Side-chain swaps in a minibinder against a bacterial DUF1540 domain protein

The target was a bacterial DUF1540 domain-containing protein, with the sequence: MPALVCSAQNCVYNNAMYCSRGDIEIGGQDAKVCQDTCCQSFEERKRDSAKSSMGSPSFHADIKCEAVHCKYNENCACHAEHVDVSGAAACCCDETECVTFDEER

The starting binder was an 84-residue miniprotein: SEIKEEIRKLIESVGNEEEIERFLKSDDFDEFVEKLIELASKREIKKEMNEIMNEVYKEYGIEYVAFLAAILAEVELRLKERAR

Predicted structure:
């Protein structure tokens, strides 16, 4: 299970740069660069919703990944030691990205 | 690279999570973020950060990677404000 850090502070699951989900899914089947990936598990925190983090934060997560060109991808699962998801200004999943993505040679 | 050197110096200057949190609330953090933005484009900063995060994770652990993620987040927010 990779260690997961996420700066998408608008996500309901984000708690102090950690994710409260035990699993996430990264999209970007045809991704060639990290900007082509996204966290499909992102859910925007609404202004009138008082939801804090949903669930307890975890330092690790099961990461499913559609970005088959990433060198860490094996059978649509991420085997990196750590994963960083960015998107500090994100309002939807398409504005997030997996910074750890590295195209397989 | 100059970016990796600056980040490595910063990582070595904080000894624990309490010092990290103190730095993140300080004017020194503001100055550090602006320094990075002056040194390189957003894409270059993200690339360098990704590379050094692997080393930092192995040597210092997840809390220091979260520190770097907070720095990158602020870079992204400021660059977005500057765009058009």
């Amino acid at each position: 299970m990779p260690a997961l850090v996420c700066s998408a502070q608008n996500c309901v699951y984000n708690n102090a740069m950690y994710c409260s989900r035990g699993d996430i899914e990264i999209g970007g089947q045809d991704a060639k660069v990290c900007q082509d990936t996204c966290c499909q598990s992102f859910e925007e925190r609404k202004r009138d919703s008082a939801k804090s983090s949903m669930g307890s934060p975890s330092f690790h997560a099961d990461i499913k990944c559609e970005a088959v060109h990433c060198k860490y991808n094996e059978n649509c699962a991420c085997h990196a030691e750590h994963v960083d998801v960015s998107g500090a200004a994100a309002c939807c999943c398409d504005e997030t990205e997996c910074v750890t993505f590295d195209e397989e040679r | 690279s100059e970016i990796k050197e600056e980040i490595r110096k910063l990582i070595e200057s904080v000894g624990n999570e309490e010092e990290i949190e103190r730095f993140l609330k300080s004017d020194d953090f503001d100055e550090f973020v602006e320094k990075l933005i002056e040194l390189a484009s957003k894409r270059e900063i993200k690339k360098e950060m990704n590379e050094i995060m692997n080393e930092v994770y192995k040597e210092y652990g997840i809390e220091y990677v979260a520190f770097l993620a907070a720095i990158l987040a602020e870079v992204e927010l400021r660059l977005k404000e500057r765009a058009r």

All structures and outcomes described here were predicted computationally, and none was measured by experiment.

Round 1 applied N54S, V65M, A69Y and K80A to the starting binder, the initial reference, and the calculation had no clear preference. In the binder's fifth helix, Y69 reached much further than alanine, lying against target V5, C6, S7 and D84 and hydrogen bonding to the backbone of V85 and S86. M65 added contact with target H82. However, S54 kept only part of the asparagine's hydrogen bonding to H82, and A80 gave up the lysine's bond to the target A89 backbone. Gains and losses may have cancelled, and the reference stayed.

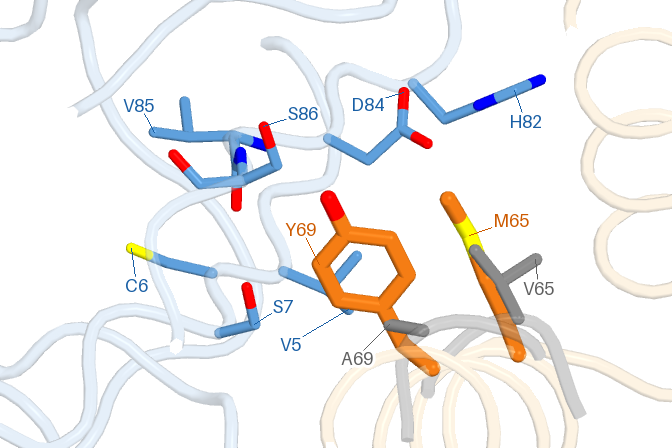
A69Y and V65M with target V5, C6, S7, H82, D84, V85 and S86, showing old side chains in gray, new ones in orange and target residues in blue. Here and below, any dashes link polar atoms that lie close in one sampled model; the discussion ignores those that don't recur across predictions.

Round 2 tried K58M, in the binder's fourth helix, and the result was essentially unchanged. Lysine and methionine both only grazed target E81, so the positive charge probably contributed little. The swap was not kept.

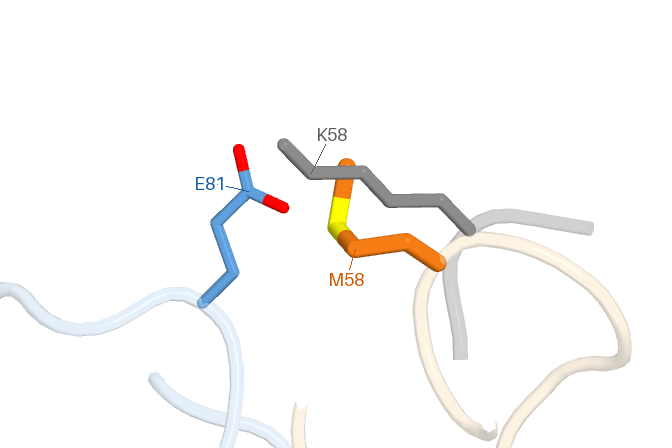
K58M beside target E81.

Round 3 combined I20M, N50A, N54Q and A70S, and the set was favored by the calculation. Binder A50 still rested on target V99, a nonpolar partner suited to a methyl group. Q54 stayed against target H82 and hydrogen bonded to its backbone. S70, like the alanine, hardly reached target M17, and position 20, in the second helix, had no lasting target contact. Elsewhere, binder V65, A69 and E76 gained contact with target H82, M17 and G87 respectively, while hydrogen bonds to target S86 and A89 disappeared. No single swap could be credited, and all four entered the new reference.

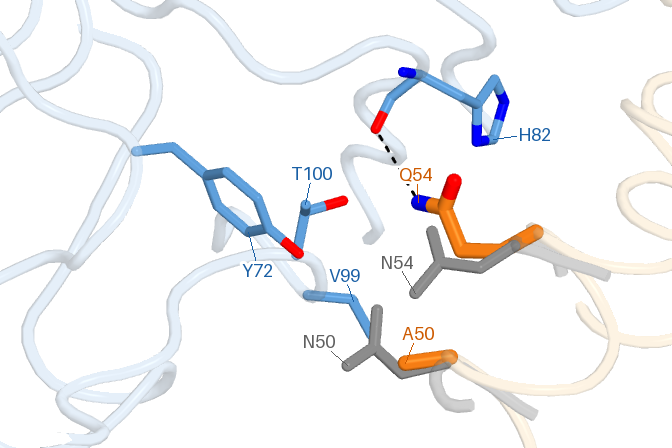
N54Q and N50A with target Y72, H82, V99 and T100.

Round 4 made L77I, which the calculation treated as neutral. Leucine had covered target loop residues A88 and A89, whereas isoleucine met only A88. This shallow contact seemed to accept either hydrophobic shape, and leucine was retained.

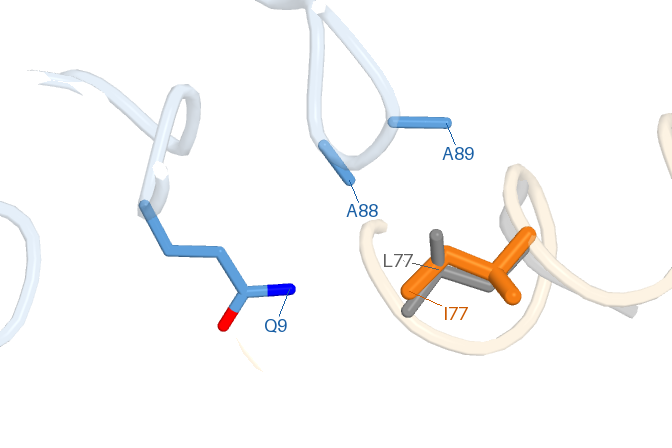
L77I with target Q9, A88 and A89.

Round 5 tested A69G, and it was disfavored by the calculation. The alanine had sat against target M17, and with glycine the complex could not be placed reliably. Glycine removes the methyl group and tends to loosen a helix, either of which could explain the result. Alanine stayed.

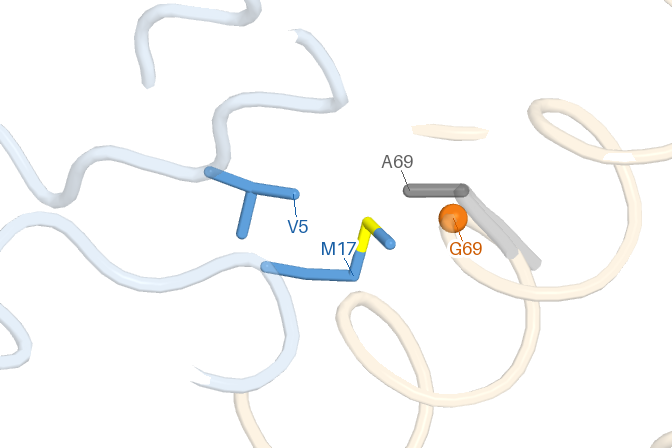
A69G with target V5 and M17.

Round 6 introduced A73I, which was strongly disfavored. Binder A73 had lain just within reach of target S7, Q9, M17 and A88, and the variant had no dependable binding arrangement. Those light contacts probably marked a tight space with no room for a branched side chain. The swap was dropped.

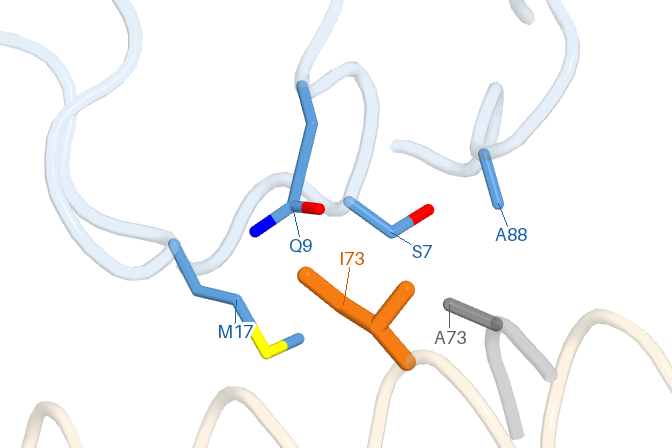
A73I among target S7, Q9, M17 and A88.

Round 7 swapped K80R, with no appreciable effect. Arginine kept the contact with target A89 and added a salt bridge to target E95. Ion pairs at an interface's edge compete with water, which may be why this one brought no predicted benefit. The reference kept lysine.

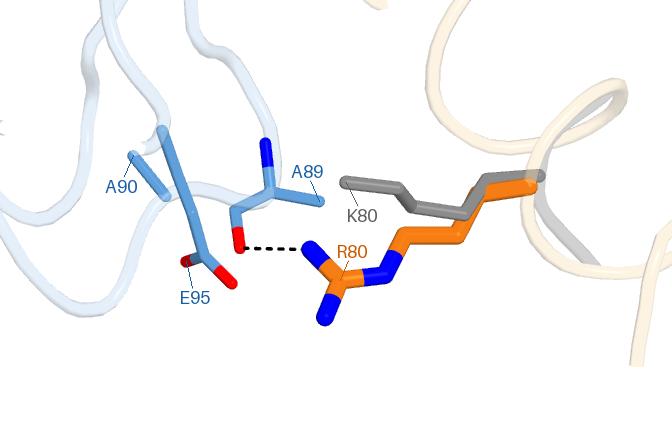
K80R with target A89, A90 and E95.

Round 8 brought together M53K, Q54N, V65M and E76Y, and the calculation strongly disfavored them. In the reference, binder M53 lay against target D84, Q54 and V65 met H82, and E76 hydrogen bonded to the A88 backbone. The variant gave no trustworthy complex, so any pairing of K53 with D84 could not be judged. M65 had been tolerated in round 1, but the cause here was not isolated, and the set was discarded.

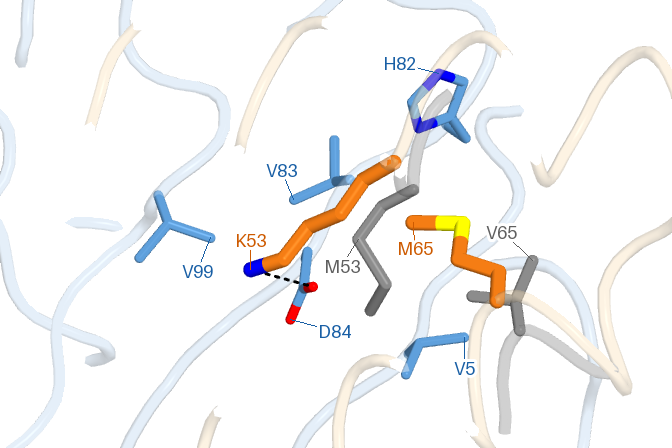
V65M and M53K with target V5, H82, V83, D84 and V99.

Round 9 made Y57F, and the calculation was indifferent. Phenylalanine kept the ring's contacts with target A3 and H82 and also touched E81. The ring, more than the hydroxyl, thus appeared to do the work. Tyrosine remained.

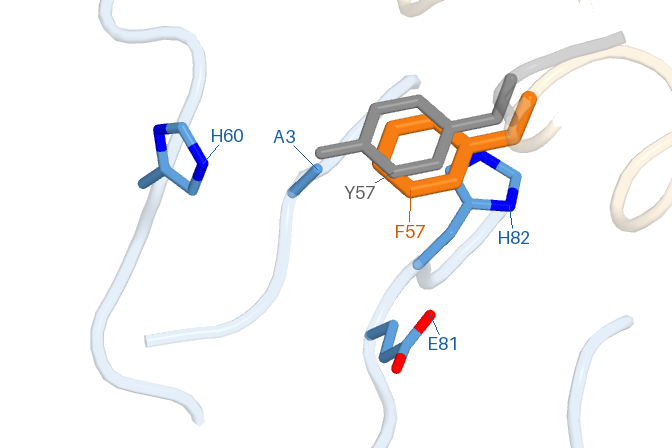
Y57F with target A3, H60, E81 and H82.

Round 10 combined Y57W, S70Y, E76M and K80R, a set heavily disfavored by the calculation. No reliable complex emerged, and it was not kept. R80 alone had been harmless, which pointed toward the others. Tryptophan may have been too large beside target A3 and H82, tyrosine may have crowded M17, and methionine could not reproduce the glutamate's hydrogen bond to A88.

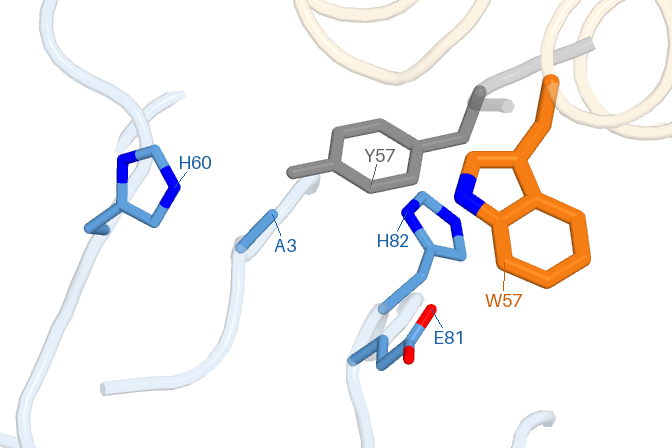
Y57W with target A3, H60, E81 and H82.

Round 11 applied A50V, K58L, I62Y and L77K, and these were strongly disfavored, leaving the binder's placement uncertain. Binder I62 had fitted against a hydrophobic patch of target V5, Y18 and F59, where tyrosine might not fit. K77 put a charge where leucine had covered target A88 and A89, and V50 added bulk beside V99. Their effects could not be separated, and the reference stood.

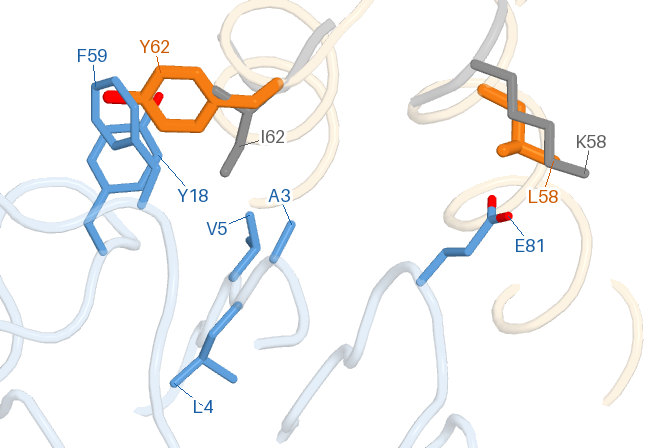
I62Y and K58L laid onto the earlier design's pose, with target A3, L4, V5, Y18, F59 and E81.

Round 12 tested Q54N alone, and the calculation rated it level with the reference. The shorter amide lost the backbone hydrogen bond and scarcely reached target H82, and binder I62 lost contact with target Y18. That bond therefore seemed dispensable, and this swap alone was unlikely to explain round 8. Glutamine was kept.

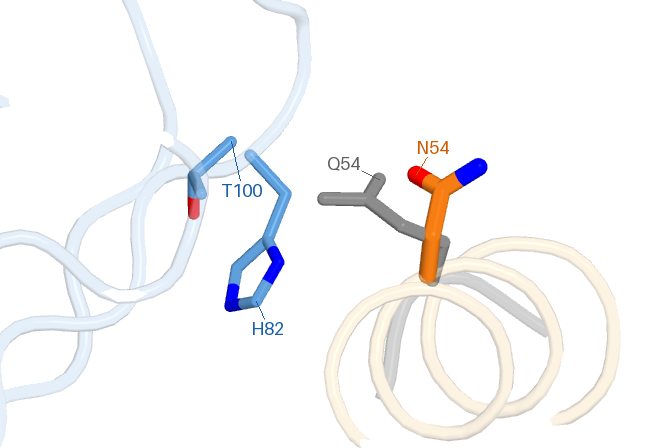
Q54N with target H82 and T100.

Round 13 made K46M, I62V, E76S and L77I, which together were strongly disfavored and gave no credible complex. Methionine could not keep the salt bridge from binder K46 to target E97, valine offered less to the hydrophobic patch, and serine was probably too short to reach target A88. I77 alone had been neutral, so one or more of those losses seemed the likelier cause. None was carried forward.

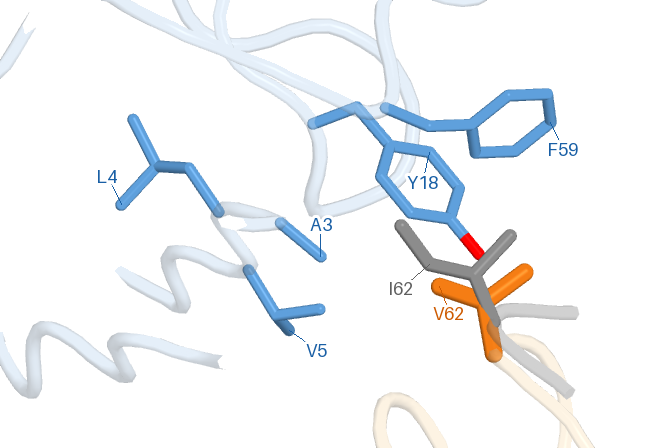
I62V with target A3, L4, V5, Y18 and F59.

Round 14 tried K58Y, I62L, A66V and E76R, and the calculation strongly disfavored the group. V66 enlarged a residue already against target Y18, L62 reshaped its neighbour on the same patch, and R76 reversed the charge facing the target G87 and A88 loop. Without a reliable model of the complex these remained only possible causes, and the set was dropped.

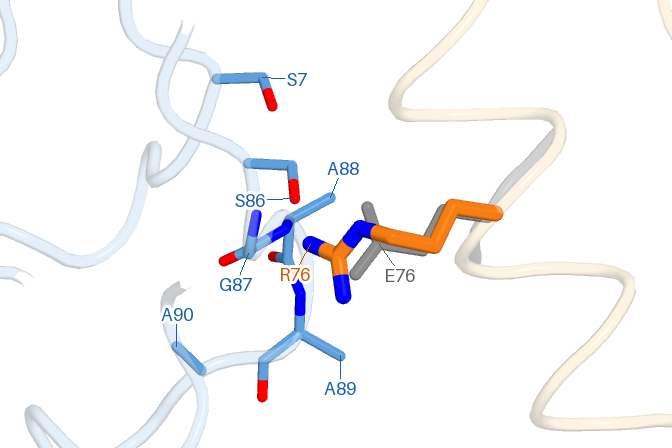
E76R laid onto the earlier design's pose, with target S7, S86, G87, A88, A89 and A90.

Round 15 made the single swap V65S, which was strongly favored by the calculation. Valine had lain against target V5 and H82. Serine gave up V5 but stayed against H82 and hydrogen bonded to it, while binder M53 gained contact with H82 and A69 with V5. A small hydroxyl probably gave the histidine a polar partner and let the helices settle closer, which neither valine nor methionine would offer. This became the reference.

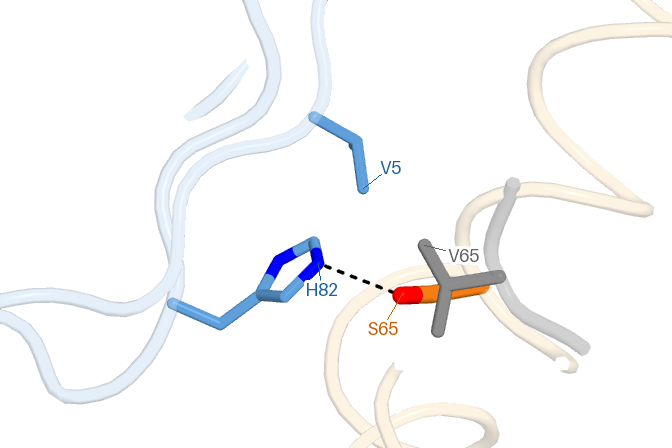
V65S with target V5 and H82.

Round 16 combined A50I, Q54E, I62M and E76D, and the result was heavily disfavored, with no dependable complex. Isoleucine added bulk beside target V99, E54 brought negative charge to an already acidic surface around H82, and M62 put a flexible chain on the hydrophobic patch. Aspartate kept the charge at binder position 76 but shortened its reach toward target A88. The cause was not isolated, and the swaps were discarded.

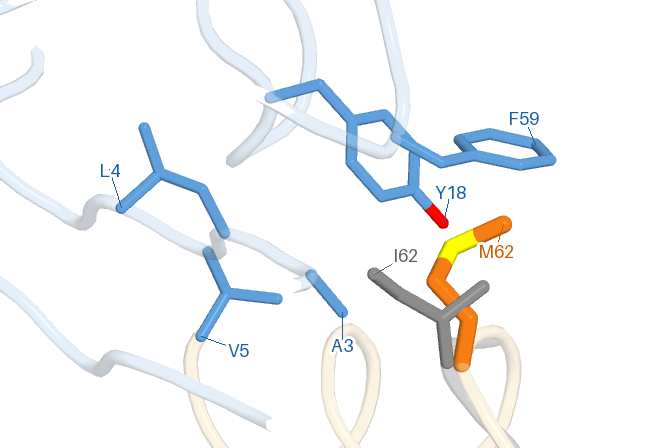
I62M laid onto the earlier design's pose, with target A3, L4, V5, Y18 and F59.

The best design was that of round 15, carrying I20M, N50A, N54Q, V65S and A70S. It was strongly favored over the start, and its interface was predicted with confidence. Its sequence was: SEIKEEIRKLIESVGNEEEMERFLKSDDFDEFVEKLIELASKREIKKEMAEIMQEVYKEYGIEYSAFLASILAEVELRLKERAR

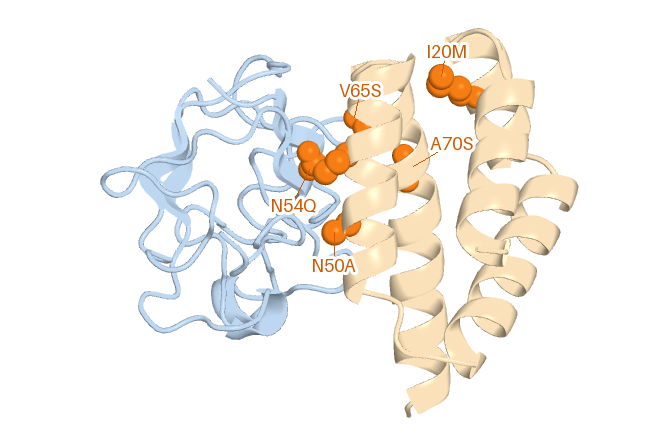
The final complex, with the target in pale blue, the binder in pale orange and side chains that differ from the start as orange spheres.

Overall, the predictions favored a close fit of the binder's fourth and fifth helices against the target. The clearest gain came from a small hydrogen-bonding side chain at binder position 65, facing target H82, which was also flanked by binder M53, Q54 and a tyrosine or phenylalanine at 57. The favored design placed I62 on target A3, V5, Y18 and F59, with small residues at 50, 66, 69 and 70 against target V99, Y18, V5 and M17. Binder E76 bonded to the target A88 backbone, leucine or isoleucine suited position 77, and K46 paired with target E97.

The predictions argued against glycine at binder position 69 and branched bulk at 73. Every variant that replaced I62 or E76 was strongly disfavored, although always alongside other swaps, so keeping both was a cautious inference. Removing the charge at 58 or adding a salt bridge from 80 brought no predicted gain.